# A minibinder for a putative lipid carrier protein from Cellvibrio

The surface this binder covers is mostly helical, a stretch of hydrophobic side chains punctuated by arginines, with a few strand and loop residues alongside. It belongs to a putative lipid carrier protein from an unclassified Cellvibrio. Every structure and binding outcome here was predicted, and none was measured.

Target sequence: MSRAARVVPDRLQQVALARSLNYALREAIAAGELDFFCDKLLNICVKDIGVQFSIRYRNHKLVVEHLQTEADLRFSASSYDLLLIATQRLDPDMLFFQRRLEMNGDTELGLGIKNLLASIELNTQLPPRIGAAVQQIAGYVARYR

Starting binder, 63 residues: DNYFKLSKKEVKMMKKMAMEMYQAAGGSDPNAFEFDEDDPNYMNSKAFPKLEFYFLLYVFFHP

Predicted starting complex, target first:
């Protein structure tokens, strides 16, 4: 588990995650591209840093909650692979084939999440300085791994 | 609205972590994350979403 994930209160992580996800996905939300997610519950495990939480989509807004025991889909990935997907350095389909990304549960929700991951262009959705920071970190991660 | 208020300790923690990532990415503004913490709408300030994003980069990727 990462040092920060151990000491940062869950509330703080959840607030920042929810607001940042809604910001990064604002165009996808406006285009109806998250409508498949309505009335569903997704559990996420970021396995390399030990972060786990639940996401639901309600009133055109992603909501991050404490991990629930039952969800429609369970999704597992490393933070590094998620970053490389979001910066378009890796193909999500290849990572699923290699079992580096794993999903179990509702097939329709899983297809929707997979399509969303493939469509993300994080650099076009973030302010330029933040986008540059993300690319700098992704370059380090790609070299180190 | 479940997320509208953070403690002063939580804000201080976010600022420290976010500043480390901001500087590592080449940021030079020592006031990049300053906002009026007594303003009940500080989370809607221009600085706060930026603070949150660099904070998350720290949480996910700082060793």
């Amino acid at each position: 588990m990462s040092r920060a994930a151990r000491v940062v209160p869950d509330r703080l992580q959840q607030v920042a995650l929810a607001r940042s996800l809604n910001y990064a996905l604002r165009e996808a939300i406006a285009a109806g591209e998250l409508d498949f997610f309505c009335d569903k519950l997704l559990n996420i495990c970021v396995k390399d840093i030990g972060v786990q939480f639940s996401i639901r989509y309600r009133n055109h807004k992603l909501v991050v909650e404490h991990l629930q025991t039952e969800a429609d889909l369970r999704f597992s990935a490393s933070s590094y692979d998620l970053l490389l997907i979001a910066t378009q350095r890796l193909d999500p389909d290849m990572l699923f084939f290699q079992r580096r990304l794993e999903m179990n549960g509702d097939t329709e929700l899983g297809l929707g999440i997979k399509n969303l991951l493939a469509s993300i262009e994080l650099n076009t959705q973030l302010p330029p300085r933040i986008g540059a920071a993300v690319q700098q970190i992704a370059g380090y991660v790609a070299r180190y791994r | 609205d479940n997320y509208f208020k953070l403690s002063k300790k939580e804000v201080k923690m976010m600022k420290k972590m976010a500043m480390e990532m901001y500087q590592a990415a080449g940021g030079s503004d020592p006031n990049a994350f300053e906002f009026d913490e007594d303003d009940p709408n500080y989370m809607n300030s221009k600085a706060f979403p930026k603070l949150e994003f660099y904070f998350l980069l720290y949480v996910f990727f700082h060793p």

In the starting model, the binder's first helix laid methionines against target Val8, Pro9 and Leu12. Its second helix supplied most of the remaining interface, largely through aromatic residues and leucines. Salt bridges joined binder Glu10 to target Arg11 and binder Glu52 to target Arg19. Each design made one swap in the baseline, meaning the best binder up to that point.

## Design 1: F61L

According to the structural model, F61L decreased binding. Binder Phe61, at the end of the second helix, had rested against target Ser79, Tyr80, Leu83 and Ile137. Leucine no longer reached Ile137, and binder Leu57 lost that contact too. The smaller side chain probably filled the site less well, and Phe61 stayed.

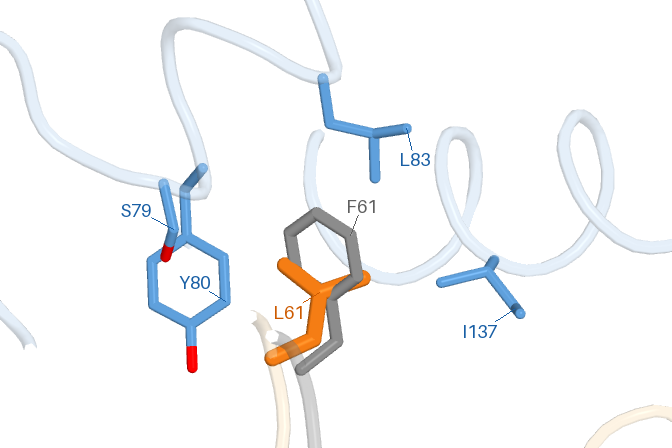
F61L beside target Ser79, Tyr80, Leu83 and Ile137, with the old side chain gray, the new one orange and target residues blue. Throughout, dashed lines are the polar contacts of just the one model drawn; some don't hold up in repeat predictions, and the text doesn't count them.

## Design 2: N2D

Predicted binding rose with N2D. Binder Asn2, in the N-terminal loop, had no stable partner, and aspartate only grazed target Arg11. However, binder Tyr3 gained a backbone hydrogen bond to Arg11 and packing against target Val63, while binder Phe4 met target Lys61. A few contacts elsewhere lapsed, but a negative charge near the arginine may have helped seat the loop. Asp2 entered the baseline.

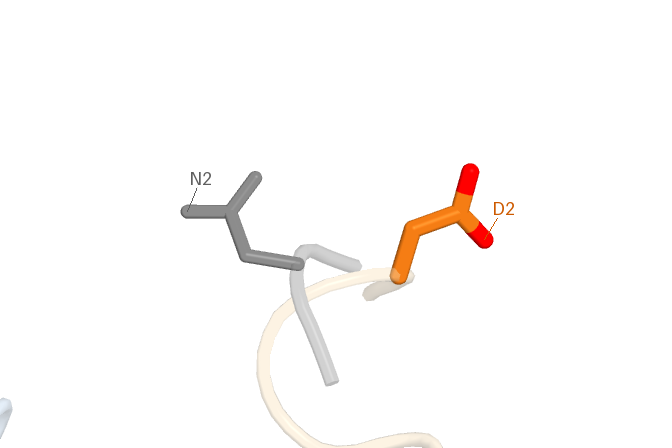
N2D, with no target residue near enough to be drawn.

## Design 3: E52P

The affinity prediction for E52P came back sharply down. Proline touched target Ala16 and Arg19 but could not replace the salt bridge from binder Glu52 to Arg19, and binder Tyr3 lost several contacts. Proline also lacks an amide hydrogen and may have disturbed the second helix. The swap was dropped.

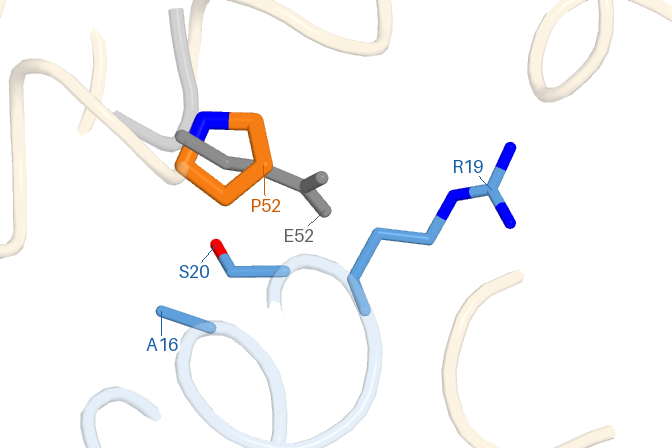
E52P with target Ala16, Arg19 and Ser20.

## Design 4: H62N

Were the binder to take on H62N, the model indicated, binding would hardly change. Binder His62, in the C-terminal tail, had brushed target Ser2 and Arg3, whereas asparagine lay against target Ala4. This looked like a trade of peripheral contacts, and the baseline kept histidine.

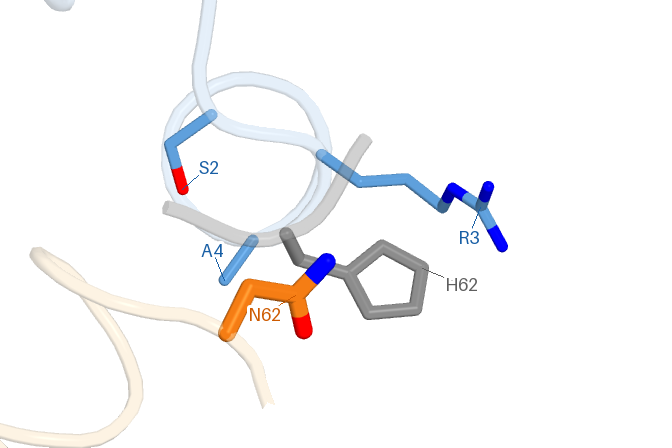
H62N near target Ser2, Arg3 and Ala4.

## Design 5: M43E

Compared with the baseline, M43E produced looser predicted binding. Both residues at this binder loop position leaned on target Arg19 and made a backbone hydrogen bond to it, so the contacts did not explain the loss. Placing an acid beside the arginine yielded no new salt bridge, and the swap was set aside.

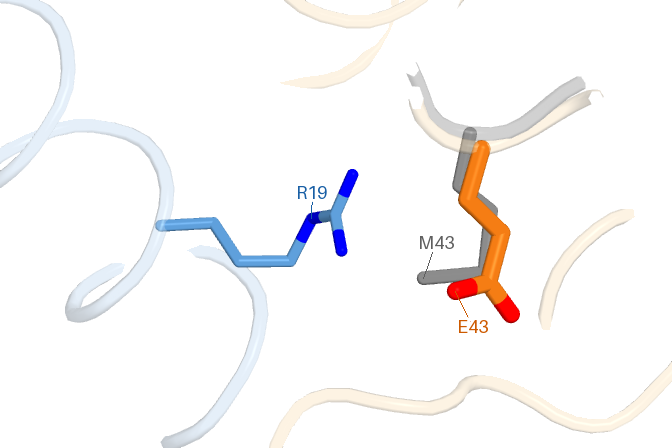
M43E beside target Arg19.

## Design 6: K50E

In the model, K50E increased binding. Binder Lys50, early in the second helix, had contacted only target Ile130. Glutamate kept that contact, reached target Pro127 and formed a salt bridge with target Arg129. Nearby, binder Phe53 and Tyr54 gained packing, though some contacts were lost as well. Reversing the charge next to an arginine was the likely benefit, and Glu50 joined Asp2 in the baseline.

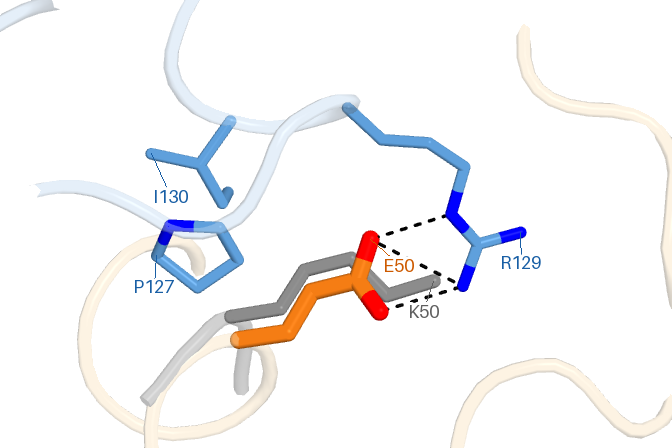
K50E with target Pro127, Arg129 and Ile130.

## Design 7: F61W

Computed binding stayed about level with F61W. Tryptophan covered target Ser79, Tyr80 and Leu83, as binder Phe61 did in this baseline, and added a hydrogen bond to the Ser79 backbone. The site apparently accepted a larger aromatic ring without rewarding it, so phenylalanine remained.

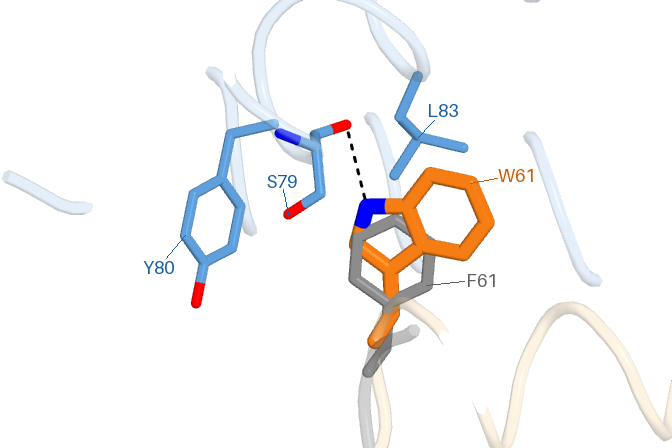
F61W against target Ser79, Tyr80 and Leu83.

## Design 8: L6D

For L6D, predicted affinity went down. Binder Leu6 had tucked against target Leu12 and Val15, while aspartate held no lasting contact. Binder Tyr3 also shifted from target Ala18, Val63 and Val64 toward Leu12, Ala16 and Arg19. A short, charged side chain presumably could not hold the loop on this hydrophobic patch. Leu6 was retained.

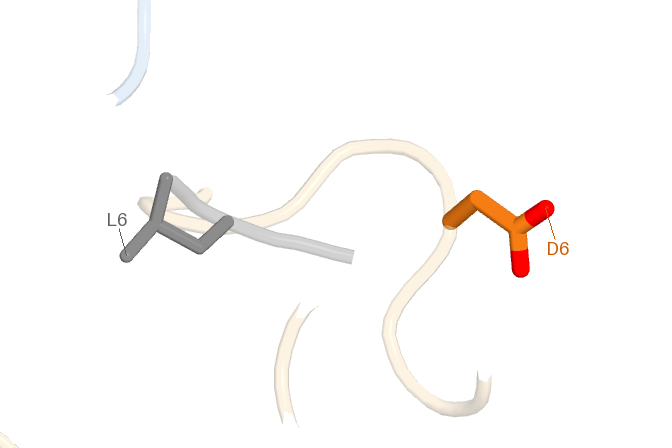
L6D, with the old binder laid onto the new pose and no target residue close enough to be drawn.

## Design 9: P49I

With P49I, the binder would be expected to bind much as before. Isoleucine sat against target Tyr23 just as binder Pro49 had, and contacts gained elsewhere seemed to offset those lost. Either nonpolar residue appeared to serve near the start of the second helix, and the baseline was unchanged.

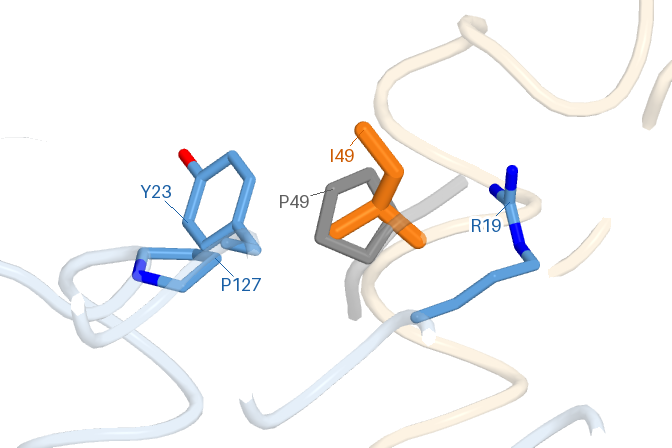
P49I with target Arg19, Tyr23 and Pro127.

## Design 10: L6Q

Set against the baseline, L6Q gave far looser modelled binding. Glutamine still touched target Leu12 and made a hydrogen bond to target Arg19, but it gave up target Val15. Binder Tyr3 lost its packing on target Ala18 and Val63, and binder Phe4 left target Lys61. The new polar contact seemed poor compensation for an unsettled loop, and the swap was discarded.

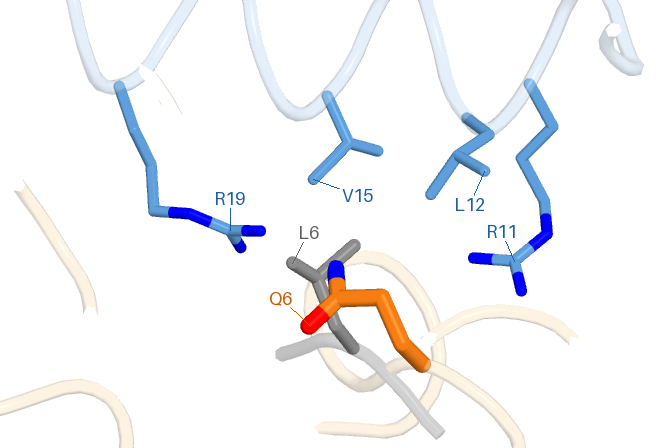
L6Q among target Arg11, Leu12, Val15 and Arg19.

## Design 11: E52W

According to the model, E52W greatly decreased binding. Tryptophan still lay against target Arg19, but the salt bridge was gone, as was the backbone hydrogen bond from binder Met43 to that arginine. Two very different replacements had now cost heavily, pointing to the lost charge pair as their shared problem. Glu52 stayed.

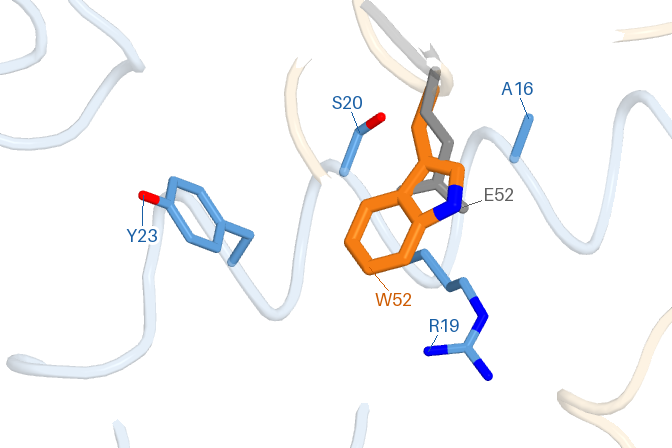
E52W with target Ala16, Arg19, Ser20 and Tyr23.

## Design 12: E10Q

Predicted binding dropped with E10Q. Binder Glu10, in the first helix, had formed a salt bridge with target Arg11, whereas glutamine only skimmed Arg11 and neighbouring Leu12. Binder Phe4 also lost its backbone hydrogen bond to target Arg19. Since glutamine nearly matches glutamate in shape, charge was probably what mattered. Glu10 was kept.

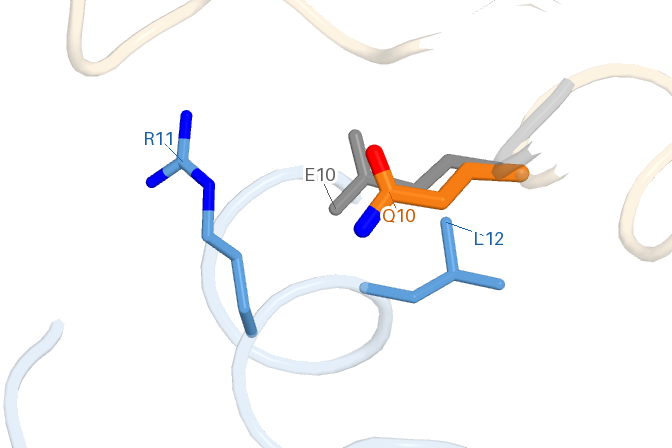
E10Q beside target Arg11 and Leu12.

## Design 13: F48S

The computed affinity for F48S came out lower. Binder Phe48, in the second helix, had pressed against target Arg19, and serine found no consistent partner. An aromatic ring can cover an arginine's flat guanidinium group or aliphatic stem, which serine is too small to do. New packing from binder Phe4 onto Arg19 apparently did not compensate, and Phe48 remained.

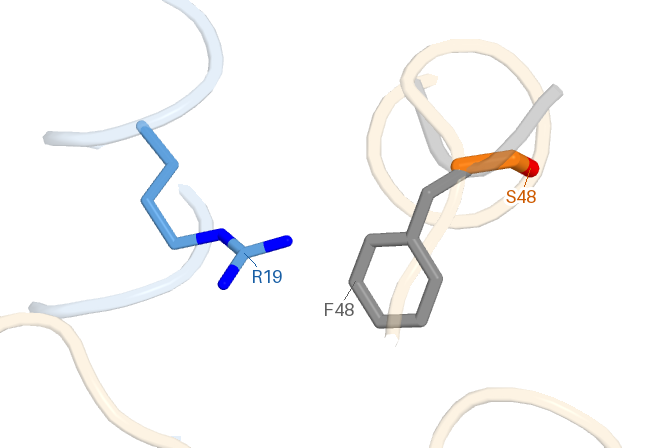
F48S near target Arg19.

## Design 14: E50W

Were the binder to carry E50W, the predicted result would be weaker binding. Tryptophan touched target Arg129 and Ile130 but lacked the salt bridge, and both it and binder Phe53 lost target Pro127. Bulk seemed a poor substitute for complementary charge, so the baseline kept Glu50.

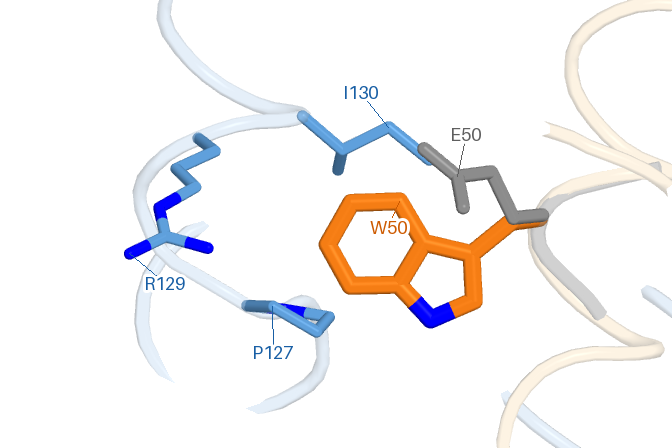
E50W with target Pro127, Arg129 and Ile130.

## Design 15: L56M

Relative to the baseline, L56M produced roughly equivalent predicted binding. Methionine met target Ala16 and Leu17 from the middle of the second helix, just as binder Leu56 had. A hydrophobic side chain of about this size seemed sufficient, and leucine was left in place.

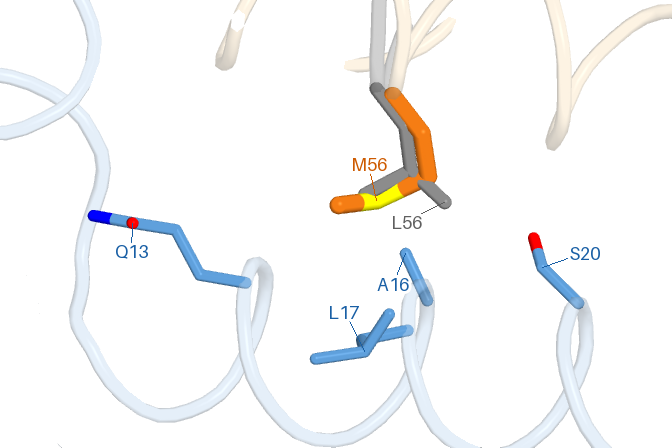
L56M facing target Gln13, Ala16, Leu17 and Ser20.

## Design 16: M43Q

The structural model showed M43Q increasing binding. Like binder Met43 in this baseline, glutamine made only a backbone hydrogen bond to target Arg19. Elsewhere, binder Glu10 gained packing against target Arg11, and binder Leu6 lost target Leu12. These shifts offered no clear explanation, though a neutral polar residue may suit this loop better than methionine or glutamate. Gln43 was carried forward.

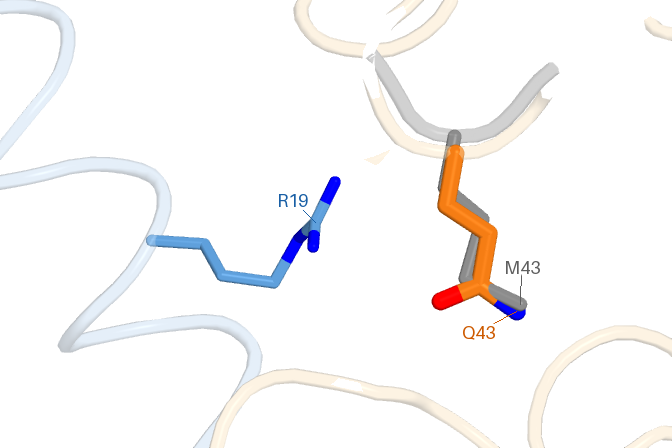
M43Q beside target Arg19.

## The best design and what the target wants

The best design was N2D/M43Q/K50E. It was predicted to bind far better than the starting binder, and its interface was modelled with confidence.

Final binder: DDYFKLSKKEVKMMKKMAMEMYQAAGGSDPNAFEFDEDDPNYQNSKAFPELEFYFLLYVFFHP

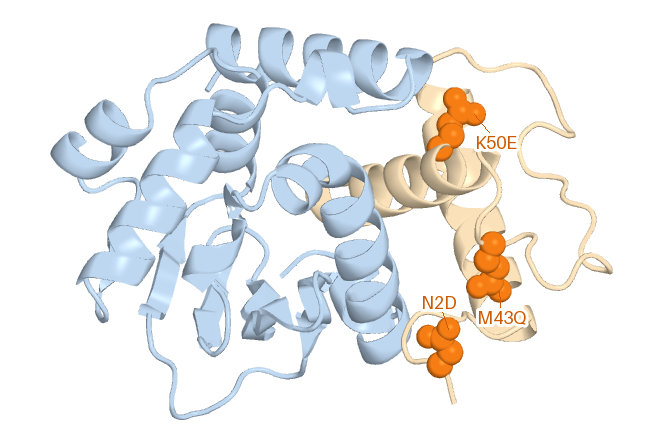
The final complex, with the target pale blue, the binder pale orange and the side chains changed by N2D/M43Q/K50E as orange spheres.

The predictions favor acidic side chains placed to pair with the target's arginines: binder Glu10 with Arg11, Glu50 with Arg129 and, above all, Glu52 with Arg19. They also prefer aspartate to asparagine at binder position 2. Being near an arginine was not enough, however. Beside target Arg19, binder position 43 did best with neutral glutamine, and position 48 did better with an aromatic ring than with serine.

They also favor keeping the hydrophobic surface covered, with binder Leu6 on target Val15, leucine or methionine at binder position 56 on target Ala16 and Leu17, and phenylalanine or tryptophan at binder position 61 against target Tyr80 and Leu83. Binder Tyr3, Met13, Phe53, Phe55 and Phe60 carried much of the remaining modelled interface, although none was varied. Binder positions 49 and 62 each tolerated the one alternative tried.

The changes to avoid in the binder, on these predictions, are polar residues at position 6, smaller side chains at 48 or 61, glutamate at 43, and any swap that gives up one of the salt bridges, even if the replacement still touches the arginine.